# Editing a minibinder against a peptidase M41 family protein

Our target was a peptidase M41 family protein from Hyphomicrobiales.

Target sequence: MPTLEAIPPAIRRAACAFHEAGHIVVGWHHRRAITHAWLRPPQGVSGETCFEPYRRGFQLDRAGDLRRAEVEITILSAGQCGEMVYWNGAEGLKWYPGELRSHGDDLDQMQPFIALLQPPDAGLLRARCARAATAILYQPAMRAAHEAIACRLAAAGRIGADEVEVLMAEAGAQRPPLPER

Starting binder: MRRLKSESAYEDAIKALKKFIKKFIELLKELIEILSSGDPDSDELAYVLTKIFNLIMNFKSKMEEYFE

The predicted pose of the binder on its target:
Amino acid sequence: MPTLEAIPPAIRRAACAFHEAGHIVVGWHHRRAITHAWLRPPQGVSGETCFEPYRRGFQLDRAGDLRRAEVEITILSAGQCGEMVYWNGAEGLKWYPGELRSHGDDLDQMQPFIALLQPPDAGLLRARCARAATAILYQPAMRAAHEAIACRLAAAGRIGADEVEVLMAEAGAQRPPLPER
Amino acid sequence: MRRLKSESAYEDAIKALKKFIKKFIELLKELIEILSSGDPDSDELAYVLTKIFNLIMNFKSKMEEYFE
């Protein structure tokens, strides 16, 4: 198993792009719009996906905030899940680091939402949300969009909301219908 | 009944199955180590479960490439 430092920078950049694209695709599925995503120079082996802020802050009511909190954990989980799509794929598999952990900032960002949910077991909650993110990413249109966005991000170093919408549409991606009140 | 697309698809399917089994066994050993610690770390547990599910989804997707 190679260490992270032994992995070529181009491969690490691609893995990072799939990580950020995971956030983008799963966020899009849940109607969370990005402002942008980018890979940090010079090598792009780390990155960031920035979402539009909520117009009003989280205000706890039992049903609405709990569902939103799980959605946010799912979107945050989608970075690592999207990265794993790369590592299990044709280009990444021979480089797959057995012990790589690449979601520390995402994990920190999950903590307020986990606190709202008060789960009996935080690890099982995170695993359930990661499972949901992975299931979305393996829908055929979402897989195509995920790859297209990751490739664009790896090539350009940055992607904005308009480009994401074009690529999601080109992949034939559809959102689930909005829940009725 | 689903049919394999070709003889090369059969060989590729067998190769994919062998790789899946090897990686799945490695992940199960990792899971067992975590659960055997007496006080399993929540982050470690979440991570290995996520790796296992992603591997399963990848394998399922891969096998669909080989069948009609």

Every structure and binding outcome here was predicted by computer, and none was measured.

## 1. K23M/F53N/M57L

We began with three replacements. In the binder's first helix, K23 lay against target L93; in its second, F53 rested on target R131 and T134, and M57 on T134 and Y138.

Carrying K23M/F53N/M57L, the binder was predicted to interact far more weakly than the parent sequence, our best design so far. No reliable pose emerged. Losing the aromatic ring may have hurt, but we could not separate the three effects.

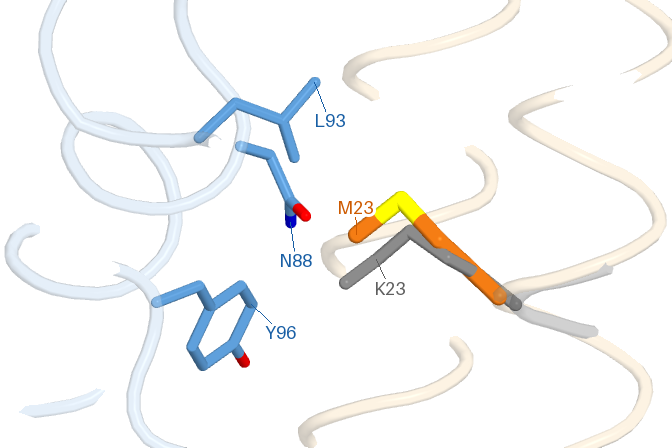
K23M, overlaid on the earlier pose near target N88, L93 and Y96, with the old side chain gray, the new one orange and target residues blue. Dashes in these pictures mark polar contacts in a single prediction; only those that persist from model to model count as bonds in the text.

## 2. K51R

K51, in the binder's second helix, touched target M84 and hydrogen-bonded to the backbone of G98. With K51R, predicted binding fell far below the parent's, and the pose became uncertain. Arginine kept the charge, so perhaps its broader tip fitted this particular arrangement poorly.

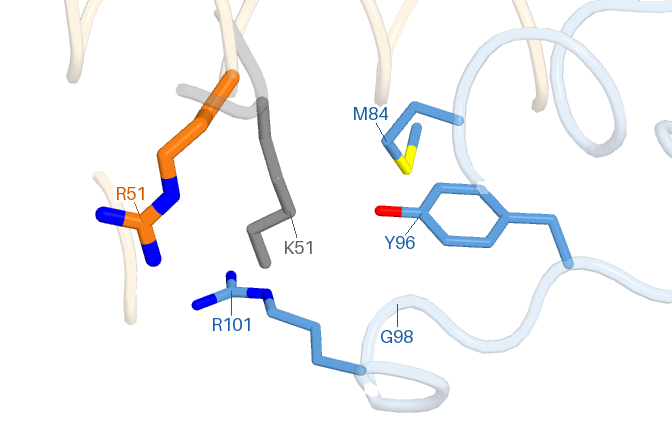
K51R beside target M84, Y96, G98 and R101.

## 3. K23A

Next, the binder's K23, resting on target L93, was shortened to alanine. We evaluated K23A and found that it badly hurt predicted binding, leaving no trustworthy pose. The long, charged side chain apparently mattered more than its modest contact suggested.

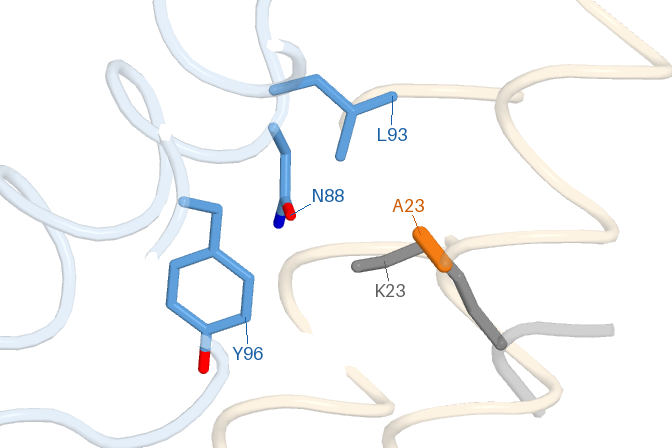
K23A near target N88, L93 and Y96.

## 4. E44Y/T50L/L55Y

These replacements all fell in the binder's second helix. E44 grazed target R101, T50 sat against M84 and A130, and L55 brushed N88.

With E44Y/T50L/L55Y, predicted binding went sharply down, and the binder could not be placed reliably. Crowding was plausible, since every side chain grew, but no single replacement could be blamed.

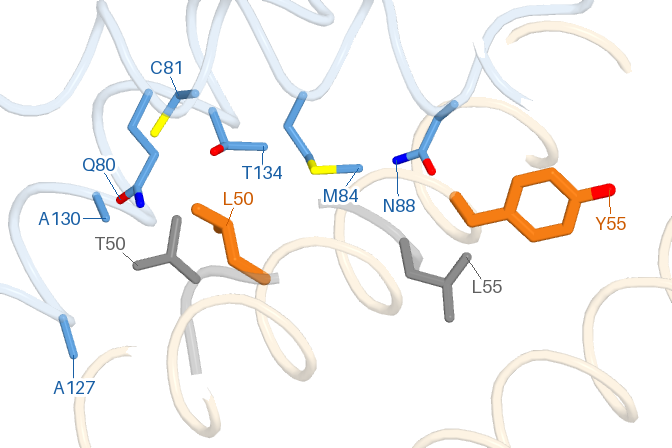
T50L and L55Y among target Q80, C81, M84, N88, A127, A130 and T134.

## 5. K19R

K19, in the binder's first helix, only just reached target L93. Carrying K19R, the binder roughly matched the parent in predicted binding. Arginine settled against L93, but that contact seemed to add little, and we kept lysine.

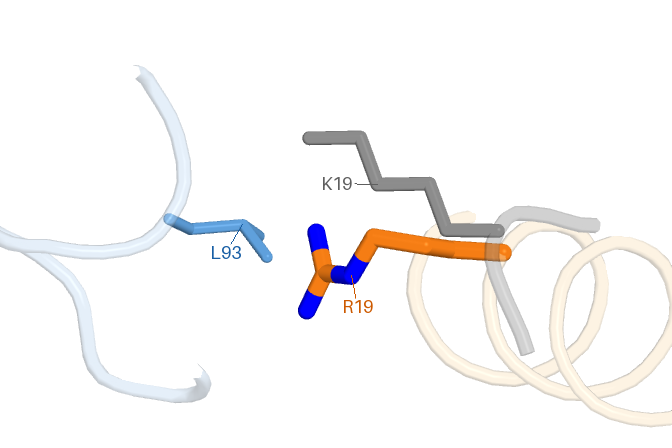
K19R beside target L93.

## 6. E44A

The binder's E44 made only glancing contact with target R101. E44A left predicted binding essentially flat, so the parent stayed. Alanine had no lasting contact with the target, suggesting that the nearby opposite charges had contributed little.

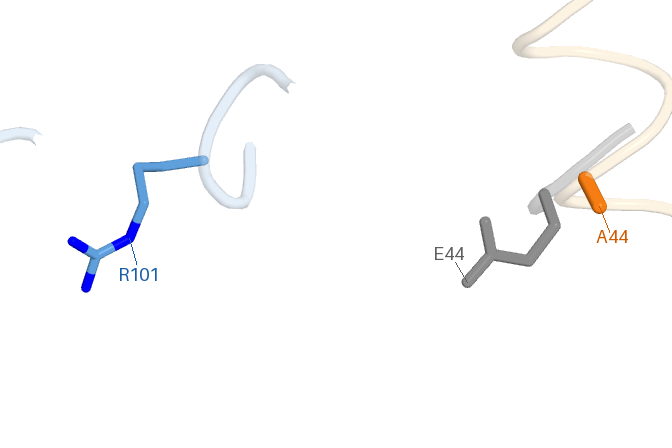
E44A near target R101.

## 7. N58W

N58, further along the binder's second helix, leaned on target N88. When N58W was evaluated, it helped predicted binding, and this became the parent sequence.

Tryptophan touched both N88 and Y138, its broad ring plausibly bridging two target helices. Hydrogen bonds also appeared from binder K19 to the target's N88 backbone, and from binder N54 to target Y138. Meanwhile, binder S42, A46 and L49 lost contacts with target G123, R126 and A127, respectively, so the gain seemed to involve a shift across the interface.

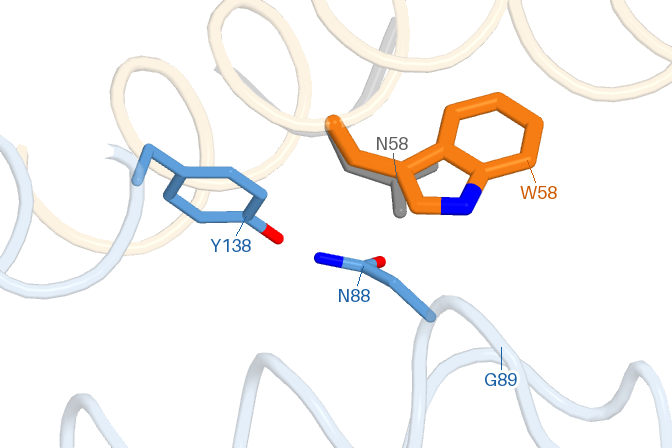
N58W with target N88, G89 and Y138.

## 8. K51R

In the new parent, binder K51 lay against target M84 and W95. This time, with K51R, predicted binding stayed put, and we retained lysine.

Arginine kept both contacts, while binder K23 gained a hydrogen bond to the target's W87 backbone. Unlike in step 2, the lysine had no bond to target G98 to lose, which may explain the tolerance.

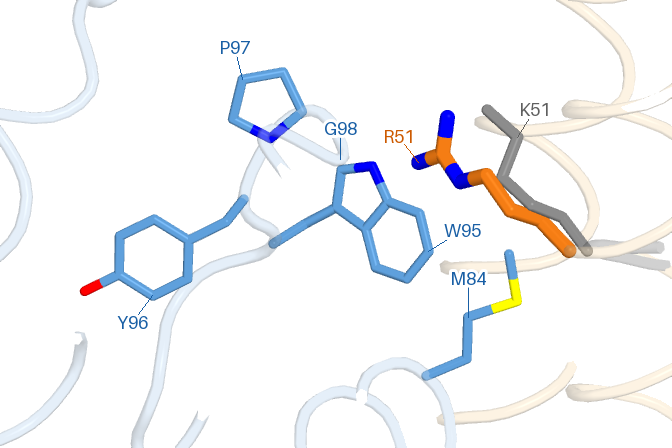
K51R among target M84, W95, Y96, P97 and G98.

## 9. K19R

The binder's K19 now hydrogen-bonded to the backbone of target N88. Carrying K19R, the binder formed a weaker predicted interaction than the parent.

Arginine gave up that bond and lay on target L93. Binder Y47 gained contact with target E99, and binder K51 bonded to the target's G98 backbone, but these apparently did not compensate.

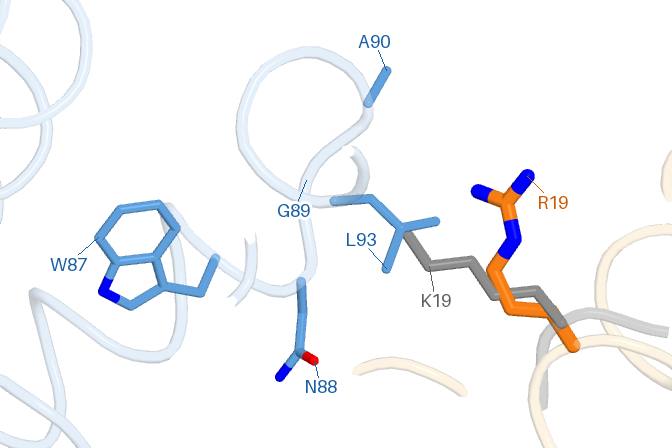
K19R near target W87, N88, G89, A90 and L93.

## 10. K19E

We then reversed the charge of binder K19, the lysine bonded to the target's N88 backbone. K19E brought predicted binding down relative to the parent.

Glutamate made no persistent contact, although binder K23 took over bonding to that backbone. A carboxylate cannot donate a hydrogen bond to a backbone carbonyl, which probably made it a poor partner here.

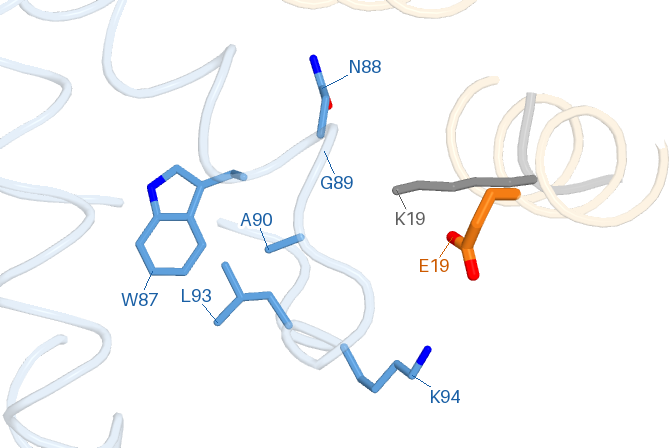
K19E near target W87, N88, G89, A90, L93 and K94.

## 11. K19Y/Y47F/W58V

Here binder K19 bonded to the target's N88 backbone, and binder W58 spanned target N88 and Y138. Binder Y47, in the second helix, nestled against target Q80, M84 and L100 and bonded to the L100 backbone.

Evaluated together, K19Y/Y47F/W58V severely hurt predicted binding and gave no dependable pose. The lysine's charge, the tyrosine's hydroxyl and the tryptophan's ring all vanished at once, and any of them could have mattered.

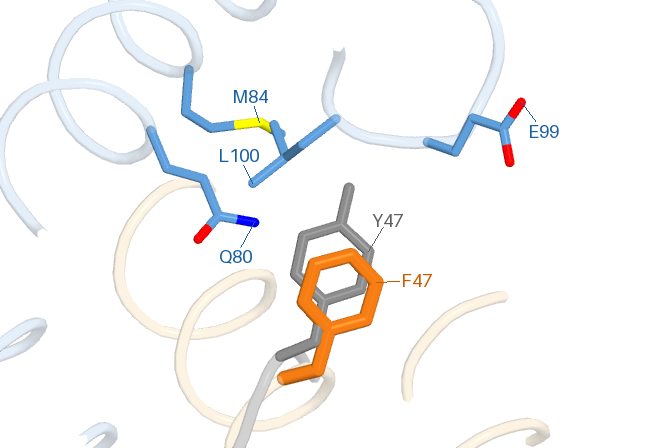
Y47F beside target Q80, M84, E99 and L100.

## 12. S42Y/Y47F/N54Y

Binder S42 skimmed target D121 and G123, and binder Y47 held the contacts just described. N54, in the same helix, rested on target M84 and T134 and hydrogen-bonded to N88, Y138 and the backbone of C81.

With S42Y/Y47F/N54Y, predicted binding dropped steeply, and no pose was convincing. Added bulk or lost hydrogen bonds could have been responsible.

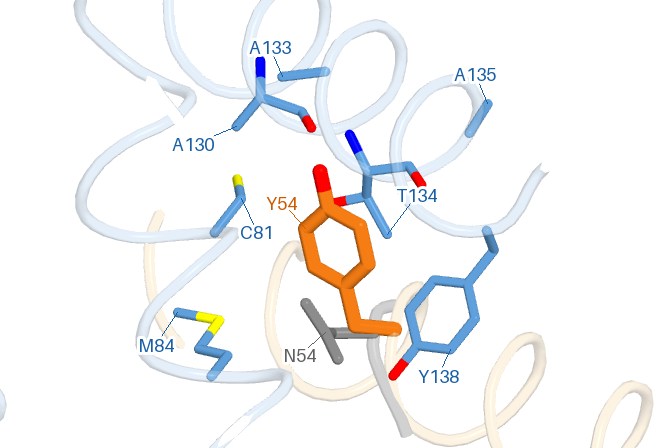
N54Y, overlaid on the earlier pose, among target C81, M84, A130, A133, T134, A135 and Y138.

## 13. N54Y

This step changed only binder N54, with its bonds to target C81, N88 and Y138. Carrying N54Y, the binder was predicted to bind far more weakly than the parent, again without a reliable pose.

Asparagine's compact amide can both donate and accept hydrogen bonds, and tyrosine was probably too large to do that job here. This replacement alone could have accounted for step 12.

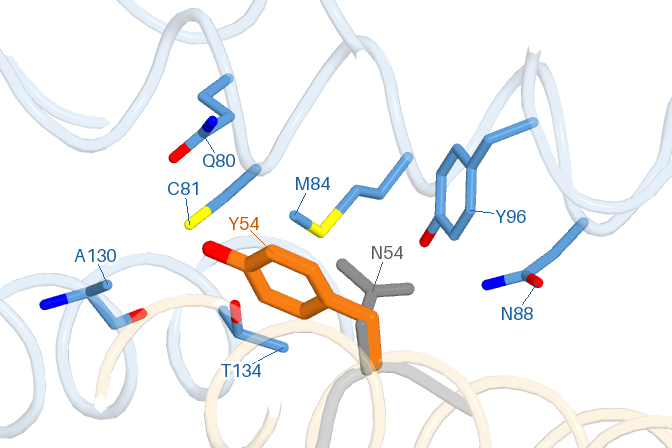
N54Y, overlaid on the earlier pose, among target Q80, C81, M84, N88, Y96, A130 and T134.

## 14. S61A

S61, late in the binder's second helix, touched target Y138 and hydrogen-bonded to R143. S61A moved predicted binding up, and we carried it forward.

Alanine rested against target R143, which now formed a salt bridge with binder E65. Binder K23 also bonded to the target's W87 backbone. Removing the hydroxyl may have freed R143 for a charged partner, and alanine also suits a helix well.

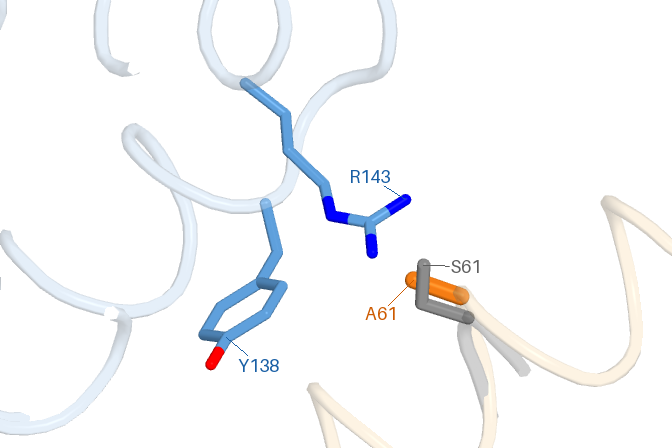
S61A with target Y138 and R143.

## 15. T50D

The binder's T50 sat against target M84 and A130. On evaluation, T50D hurt predicted binding, so threonine stayed.

Aspartate only grazed those residues and target A127. This patch is largely nonpolar, and likely suited threonine's methyl group better than a charge that prefers water.

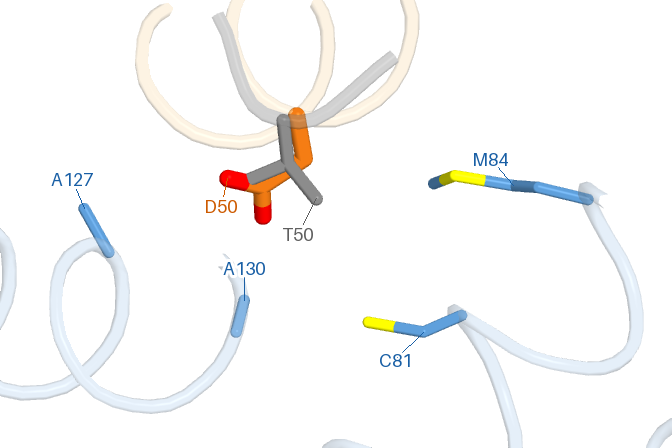
T50D near target C81, M84, A127 and A130.

## 16. I14V/K19R/A46G

In the binder's first helix, I14 had no regular target contact, and K19 now only brushed target N88, G89 and A90. In the second, A46 skimmed target G123 and A127. With I14V/K19R/A46G, predicted binding went up, and all three entered the parent sequence.

Binder R19 hydrogen-bonded to the backbones of target W87, N88 and A90 and lay against G89 and A90, where a helix gives way to a loop. Binder V14 stayed out of contact, and G46 just reached target A127. Elsewhere, binder S42 bonded to target D121, binder K23 and the N54 backbone engaged target N88, and binder M57 left target T134.

Arginine's ability to donate several hydrogen bonds offered a tempting explanation. But K19R alone had not helped in earlier parents, so we could credit only the combination.

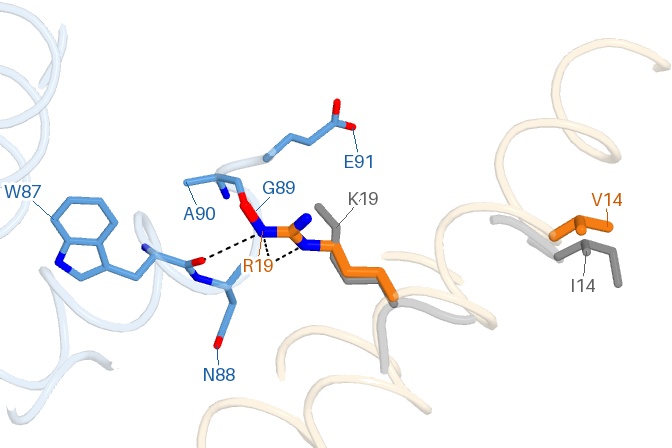
K19R and I14V, with target W87, N88, G89, A90 and E91.

## 17. E30V

E30, in the binder's first helix, had no sustained contact with the target. Carrying E30V, the binder formed a weaker predicted interaction than the parent, and we kept glutamate.

Valine grazed target Y96, while binder R19 lost contact with target G89, and binder K23 with target N88. Valine favors helices less than glutamate does and may have nudged this one, though the contacts did not establish a cause.

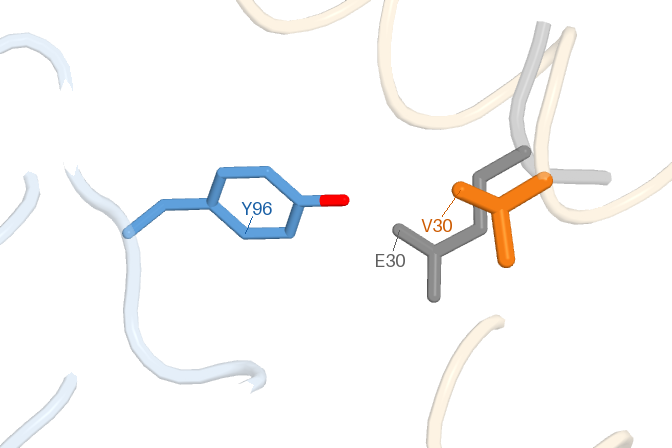
E30V near target Y96.

## 18. A9N

A9, early in the binder's first helix, made no regular target contact. A9N left predicted binding about level, and we did not adopt it. Asparagine also stayed clear of the target, which probably explained the indifference.

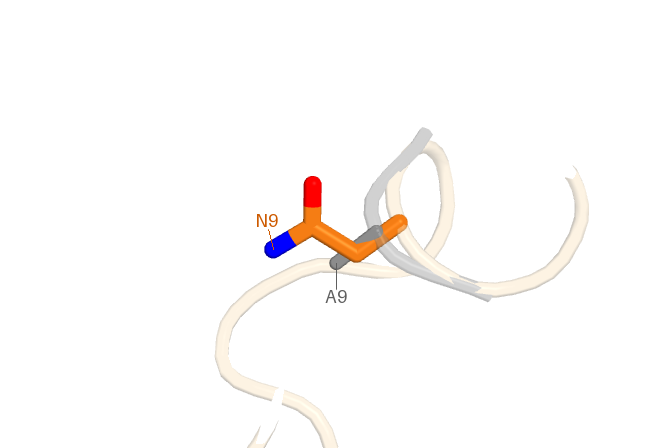
A9N, with no target residue close enough to be drawn.

## What this target wants from a binder

The best design came from step 16 and carried I14V/K19R/A46G/N58W/S61A. Its modelled interface was confident, and its predicted binding was far stronger than the starting binder's.

Final binder: MRRLKSESAYEDAVKALKRFIKKFIELLKELIEILSSGDPDSDELGYVLTKIFNLIMWFKAKMEEYFE

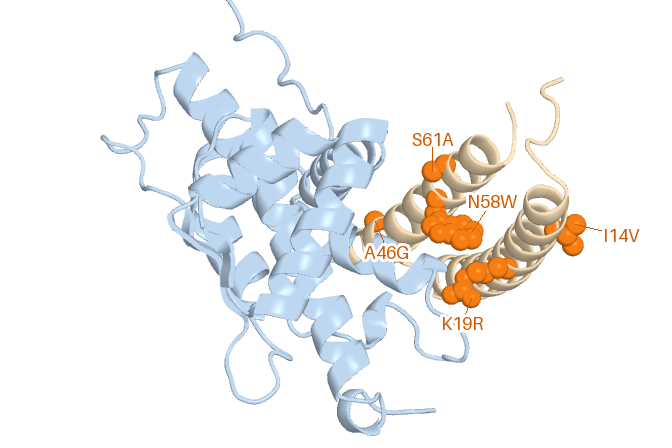
The final complex, with the target pale blue, the binder pale orange and side chains that differ from the start as orange spheres.

The predictions favored an interface built on the binder's second helix. It had a compact hydrogen-bonding asparagine at 54, between target C81, N88 and Y138, and a broad tryptophan at 58, across target N88 and Y138. They also favored uncharged threonine at 50, against target M84 and A130, and small alanine at 61, with binder E65 pairing with target R143. Binder Y47 and F53 supplied aromatic packing, and binder D43 paired with target R126, though none of these was tested alone.

On the first helix, the predictions favored long, positive side chains near the target's W87 to A90 stretch: lysine at 23 and, in the final combination, arginine at 19. They argued against tyrosine at 54, acids at 19 or 50, alanine at 23 and valine at 30. Even swapping lysine for arginine, at 19 or 51, had predicted effects that depended on the rest of the binder.